# Fitting a nanobody to a DUF559 domain

The target, a DUF559 domain-containing protein from Stieleria, offers a chemically mixed site: hydrophobic strand residues lie beside charged helical side chains and exposed aromatic rings. A binder must cover the greasy parts without stranding the polar ones.

Target sequence: MNHEDEDVKPTSQSLRNHARDMRQNKTRSEGLLWSILRAKQVSGLKFRQQHRIDPYIVDFACVAPKLVVEIDGGYHEEKYEKDLERQRFLEDQGWHVIRFATEDVEKDPEAVARAIAASVKVPYEFRPRTGRGQRPRTKPR

Starting nanobody: QVQLQESGGGLVQPGGSLRLSCAASGSISSYYYLGWYRQPPGKQREWVATILGETLTNYADSVKGRFAISRDNAKNTVYLQMNDLKPEDTAVYYCNARSSSSESWGQGTQVTVSS

Computed backbone of the complex, before any changes:
Amino acid sequence: MNHEDEDVKPTSQSLRNHARDMRQNKTRSEGLLWSILRAKQVSGLKFRQQHRIDPYIVDFACVAPKLVVEIDGGYHEEKYEKDLERQRFLEDQGWHVIRFATEDVEKDPEAVARAIAASVKVPYEFRPRTGRGQRPRTKPR
Amino acid sequence: QVQLQESGGGLVQPGGSLRLSCAASGSISSYYYLGWYRQPPGKQREWVATILGETLTNYADSVKGRFAISRDNAKNTVYLQMNDLKPEDTAVYYCNARSSSSESWGQGTQVTVSS
Repeated sequence: MNHEDEDVKPTSQSLRNHARDMRQNKTRSEGLLWSILRAKQVSGLKFRQQHRIDPYIVDFACVAPKLVVEIDGGYHEEKYEKDLERQRFLEDQGWHVIRFATEDVEKDPEAVARAIAASVKVPYEFRPRTGRGQRPRTKPR
Repeated sequence: QVQLQESGGGLVQPGGSLRLSCAASGSISSYYYLGWYRQPPGKQREWVATILGETLTNYADSVKGRFAISRDNAKNTVYLQMNDLKPEDTAVYYCNARSSSSESWGQGTQVTVSS
């Protein structure tokens, strides 16, 4: 029996819906790292969350240097076998893949960002994107 | 890919010290993650210590305060200083290095802490 949902490539609309759902489905460690990588804050590098590289959706991608950044759950052997298949596919497509343990991201996400900049051979610079959300000046009646 | 070779293991009495070395066949400056793992007799391999980039170190609770990881890029070598060794530290110790394009493991060095 053929199961279209499982055997065949999803439709273009299905892939876009899935990518949006994955972008909204953040873990704590992904959120910590994104707060640093967003808005070209790290060395002017543009990162995208939950980026589609069919058939995969990767945690973060920097398109110009073709870098994928993945956050793993820990130092477990079973994840290595799975990750190597995914990593080989991405590398065959010309991407470089680096992976960080959740523990390291949570302990020091800036150190992770420094390692990311080093992996693409640029000096680390952090330029925070300051919010325009100044303190409200509304006066209630 | 670099090749990794551990050395410095051996037989030591409880309370003693050993310094493990992990020599790489080429430059380690591009390796964002360097670490040590160990496999005790009859048990699964377990994480011991990591150094991320140049400065972020992390340790398993069982070794914290007794072990210290370091790297020397000029010598392409990673070290694990092991102090106050205990019988439960008996294991084969493995070095691991990860870059954006490869991951390498050493063949291991035996550490035996006799009680």

All structures and binding effects here come from computed models of the complex, not from experiments. Numbering runs sequentially along each chain, not by an antibody scheme. Swaps are always in the binder, and each mutant is compared with the parent, the best design so far.

## CDR1 and CDR2

How would Y32K change the binder's engagement with the target?

Result: Predicted engagement weakens greatly, and the swap is dropped. In the parent, CDR1's Y32 lies against target I98 and F100 and hydrogen-bonds to the backbone of target R99. The mutant has no reliable docking position, probably because a flexible, charged lysine covers that hydrophobic patch poorly.

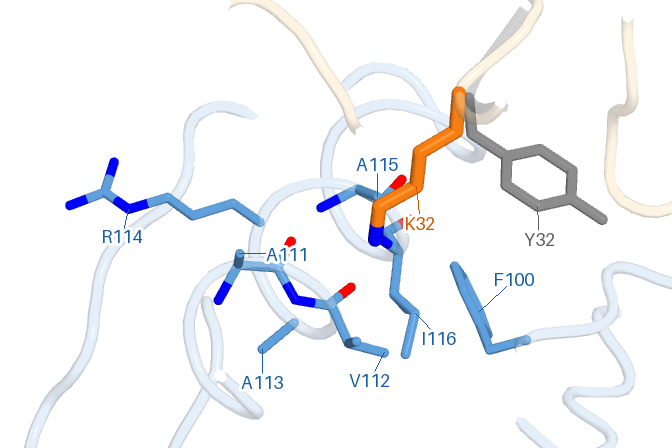
Y32K overlaid on the parent's pose near target F100, V112 and A115, with the old side chain gray, the new one orange and target residues blue. Only one of the repeated predictions is pictured each time, with dashes for its possible hydrogen bonds; the text goes by what most predictions agree on, which may be fewer bonds.

Would L52A+L56F bind better or worse than the parent?

Result: Much worse, by prediction, with no dependable pose. In CDR2, L52 contacts target F100, D104 and V112, while L56 rests against target D104, K107, D108 and A111. Alanine may leave a gap and phenylalanine may crowd its neighbours, but the effects cannot be separated.

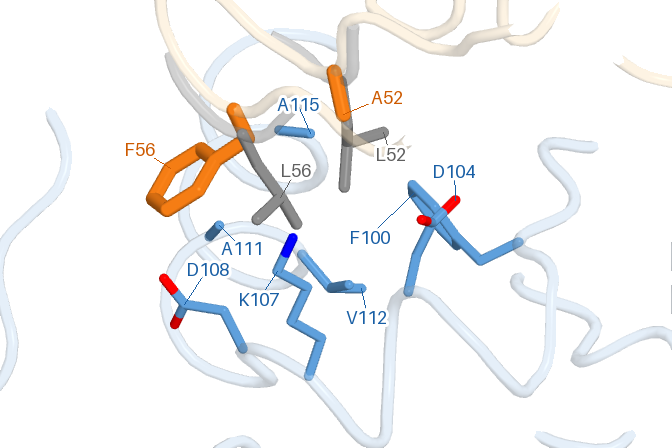
L52A+L56F overlaid on the parent's pose near target F100, D104, K107 and V112.

Does L56F+T57E affect how the binder binds?

Result: It seems to: modelled binding weakens sharply and placement becomes uncertain. Beside L56, the binder's T57 makes a backbone hydrogen bond to target K107. Glutamate might suit that lysine, but target D104 and D108 could repel it. L56F is shared with the previous mutant, so it is suspect too.

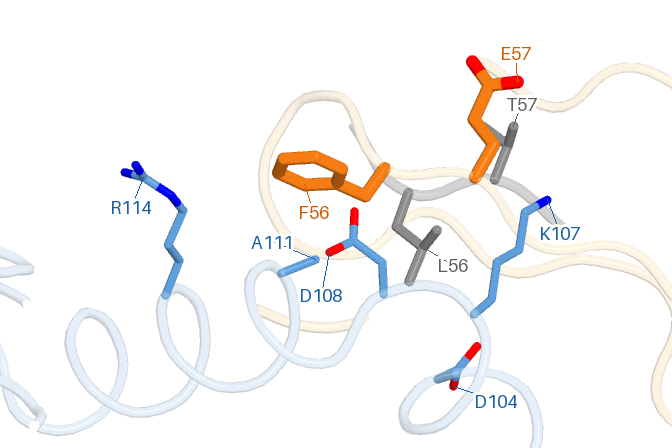
L56F+T57E with target D104, K107, D108 and A111.

Would T57W strengthen the binder's grip?

Result: No, the predicted grip is far weaker, and no convincing complex emerges. The contacts do not explain this, since tryptophan could in principle make the same backbone bond to target K107. Threonine may help hold CDR2 in shape.

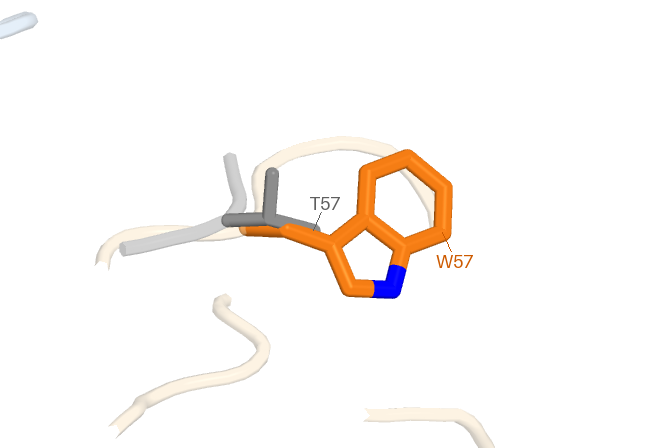
T57W, with no target residue near enough to draw.

How would Y32H+T50I change the interaction?

Result: It is expected to weaken it severely, leaving the pose unresolved. Histidine offers target I98 and F100 a smaller, more polar ring than Y32 does. Isoleucine removes the hydroxyl from CDR2's T50, which sits against target Y75. Either could be responsible.

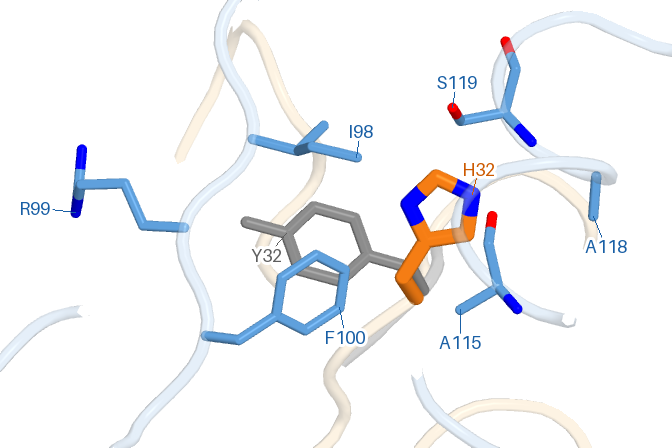
Y32H overlaid on the parent's pose near target I98, R99 and F100.

## CDR3 and the neighbouring loops

How would S101K change engagement with the target?

Result: Computed engagement falls steeply, and the binder cannot be placed reliably. CDR3's S101 only grazes target H96, so lost contacts hardly account for this. A long, charged side chain may disturb the loop.

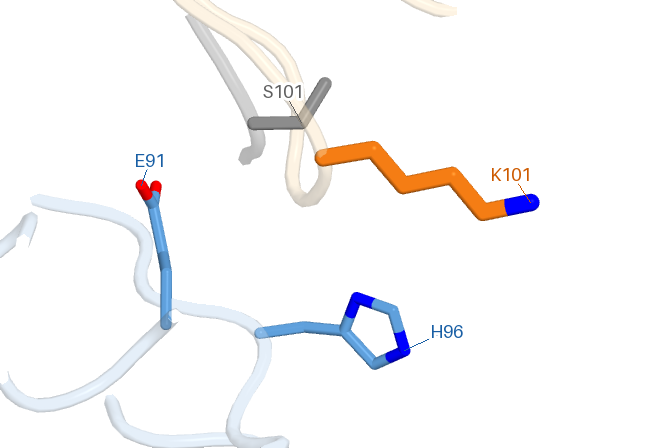
S101K with target E91 and H96.

Would Y32K+L52I bind better or worse than the parent?

Result: Far worse in the prediction, without a trustworthy pose. Both original side chains touch target F100. Because Y32K alone already causes such a loss, this mutant says little about isoleucine at binder position 52.

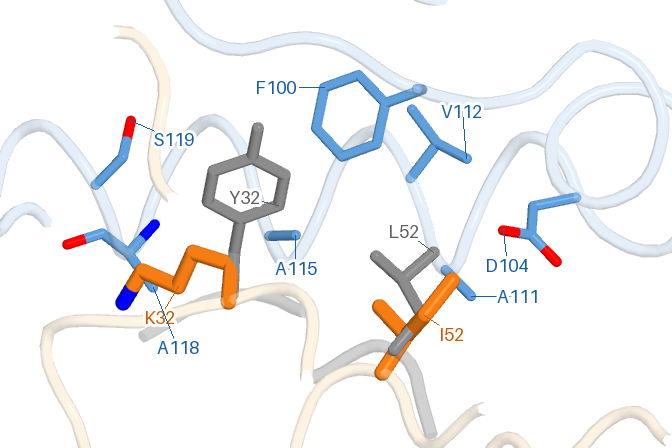
Y32K+L52I overlaid on the parent's pose near target F100, D104 and V112.

Does L56Q+R98W affect binding?

Result: Apparently so: predicted binding drops heavily and docking is uncertain. CDR3's R98 hydrogen-bonds to target Y80 and the backbone of target R99, despite lying near the latter's positive charge. Tryptophan removes that repulsion but cannot mimic arginine's bonding, while glutamine makes binder position 56 polar. Neither swap is isolated here.

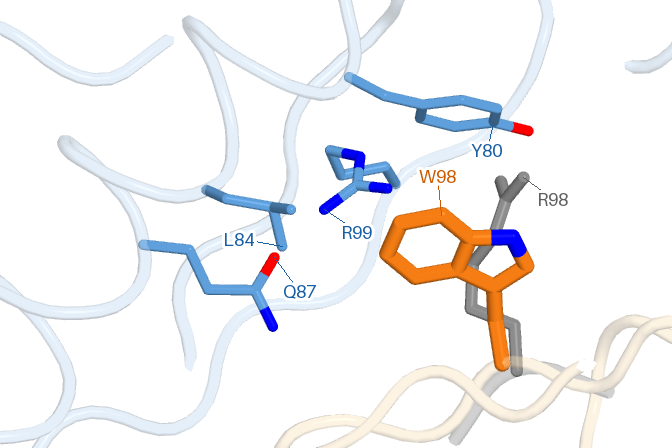
R98W overlaid on the parent's pose near target Y80, Q87 and R99.

Would N58Q+S100L tighten the grip?

Result: No, the modelled grip is much looser, with no settled pose. CDR2's N58 hydrogen-bonds to target D104, and CDR3's S100 brushes target H96, V97 and I98. Glutamine may overshoot its partner, or leucine may be too large beside the strand.

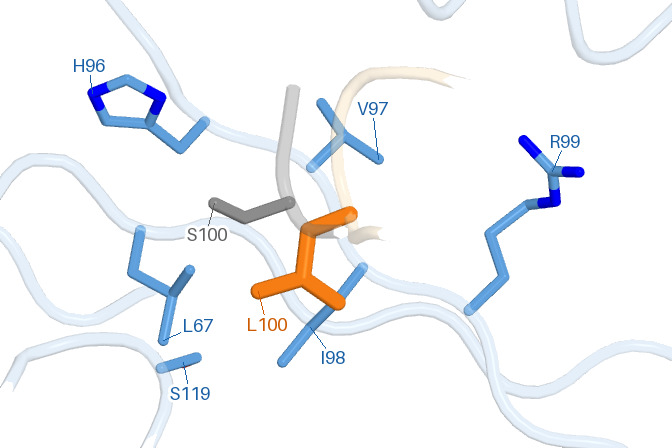
S100L overlaid on the parent's pose near target H96, V97 and I98.

How would L56Q alone change the interaction?

Result: It would weaken it greatly, according to the model, which finds no credible pose. Although target D104, K107 and D108 are charged, leucine probably fits against their carbon segments and target A111 in a way an amide cannot. This swap could by itself explain the loss with L56Q+R98W.

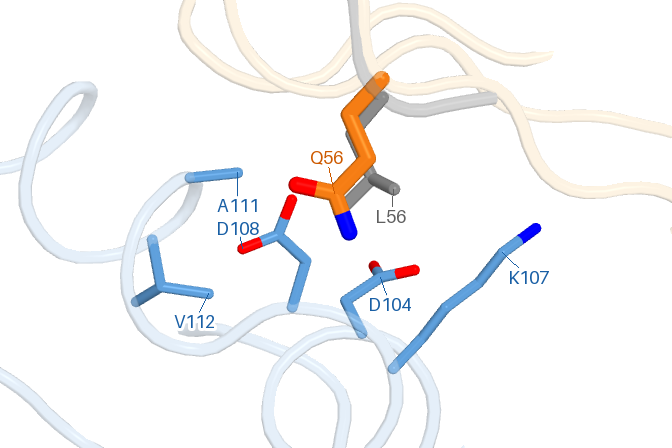
L56Q overlaid on the parent's pose near target D104, K107, D108 and A111.

How would S100T+E103D change engagement?

Result: Predicted engagement strengthens, and this mutant becomes the parent. T100 nestles against target I98, which serine only brushed. The binder's D103 keeps a light touch on target Y80 but loses glutamate's faint contact with target R99. Elsewhere, binder Y33 leaves target Y75. Threonine's extra methyl plausibly improves the fit without leucine's bulk, though neither swap can be credited alone.

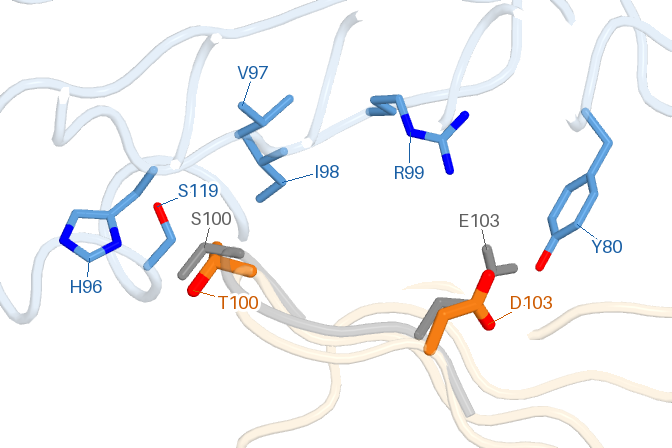
S100T+E103D with target Y80, H96, I98 and R99.

## Around target F100 and the rim of the site

Would Y33F+L52A bind better or worse than the parent?

Result: Much worse, as computed, with no reliable placement. In this parent, CDR1's Y33 lies against target F100 and D104, hydrogen-bonding to D104 and the backbone of target A101. Phenylalanine lacks its hydroxyl, and alanine cuts back L52's reach toward target F100 and V112. Either loss could matter.

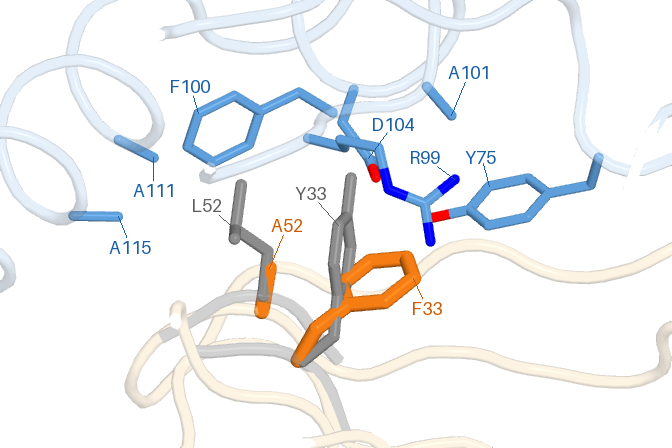
Y33F+L52A overlaid on the parent's pose near target F100, A101 and D104.

Does L52I affect how the binder binds?

Result: It seems to: predicted binding improves, and the swap joins S100T+E103D in the parent. Leucine touches target F100 and V112, whereas isoleucine touches F100 and D104. Binder Y33 returns to target Y75, giving up target F100 and its bonds to A101 and D104. Binder N58 gains a hydrogen bond to the backbone of target E103, and binder T100 reaches target H96. Branching nearer the backbone may reseat the binder while keeping hydrophobic bulk against the target's ring.

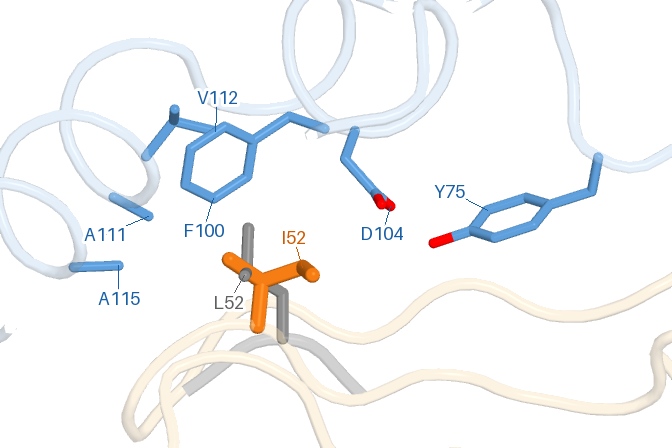
L52I with target Y75, F100, D104 and V112.

Would N58V+T100S strengthen the grip?

Result: No, the expected grip weakens drastically and the pose is doubtful. Valine's side chain cannot reproduce N58's hydrogen bonds to target D104 and the backbone of target E103. Serine removes a methyl from T100, which now contacts target H96, I98 and S119. The starting design docks with serine there, so N58V is the likelier cause, though it is not tested alone.

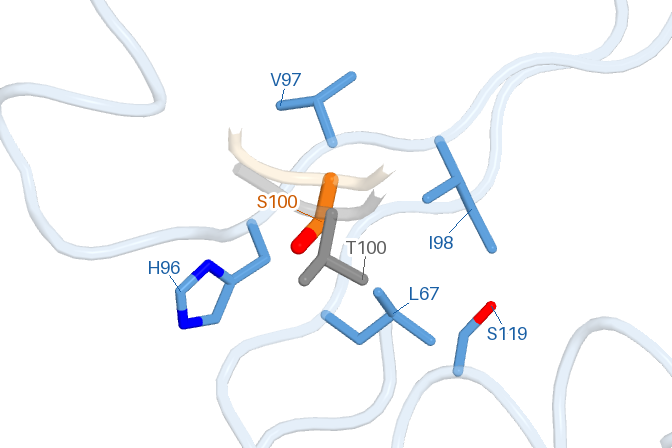
T100S overlaid on the parent's pose near target H96, I98 and S119.

How would T50N+R98F change the interaction?

Result: It is predicted to weaken it greatly, leaving no dependable complex. In the parent, binder T50 both touches and hydrogen-bonds to target Y75, and binder R98 does the same with target Y80. Asparagine changes the polar group's geometry and phenylalanine has none, so either pairing may be broken.

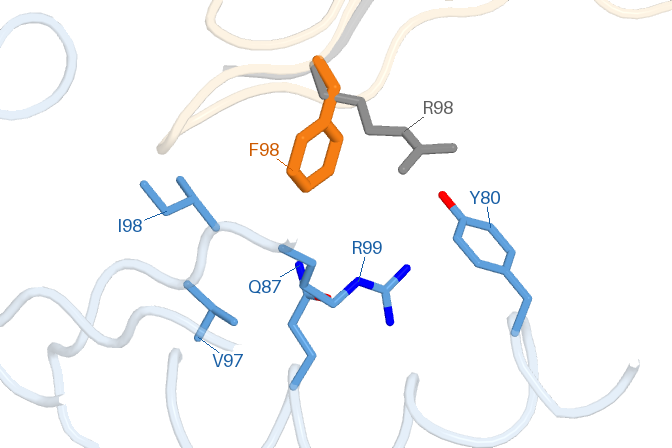
R98F overlaid on the parent's pose near target Y80, Q87 and R99.

## What this target wants

The best design carries L52I+S100T+E103D. It has a confidently modelled interface and is predicted to bind far better than the starting nanobody.

Final sequence: QVQLQESGGGLVQPGGSLRLSCAASGSISSYYYLGWYRQPPGKQREWVATIIGETLTNYADSVKGRFAISRDNAKNTVYLQMNDLKPEDTAVYYCNARSTSSDSWGQGTQVTVSS

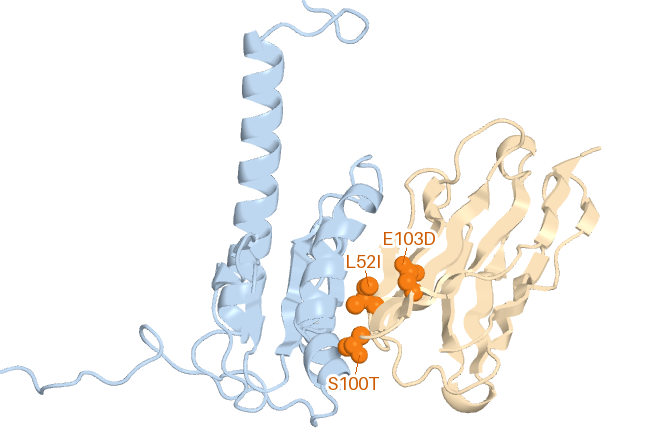
The final complex, with the target pale blue, the binder pale orange and side chains that differ from the start as orange spheres.

The predictions favor hydrophobic cover at the centre: binder Y32 over target I98 and F100, I52 against target F100, and L56 against target A111 and its charged neighbours. Compact threonine suits binder position 100 beside the target's strand, though its benefit is seen only together with E103D.

Around this core, the models favor well-placed polar groups. Binder N58 bonds to target D104 and the E103 backbone, T57's backbone to target K107, and R98 to target Y80. Target Y75 is held by binder Y33, framework W47 and the hydrogen-bonding T50.

The clearest swaps to avoid are Y32K, L56Q, T57W and S101K, each predicted to be very damaging alone. Alanine at binder position 52, phenylalanine at 56, aromatics at 98 and replacements for N58 also fare badly, but only paired swaps test them. Overall, the predictions favor small adjustments of shape that preserve each position's chemistry, although even conservative pairs can lose the modelled fit.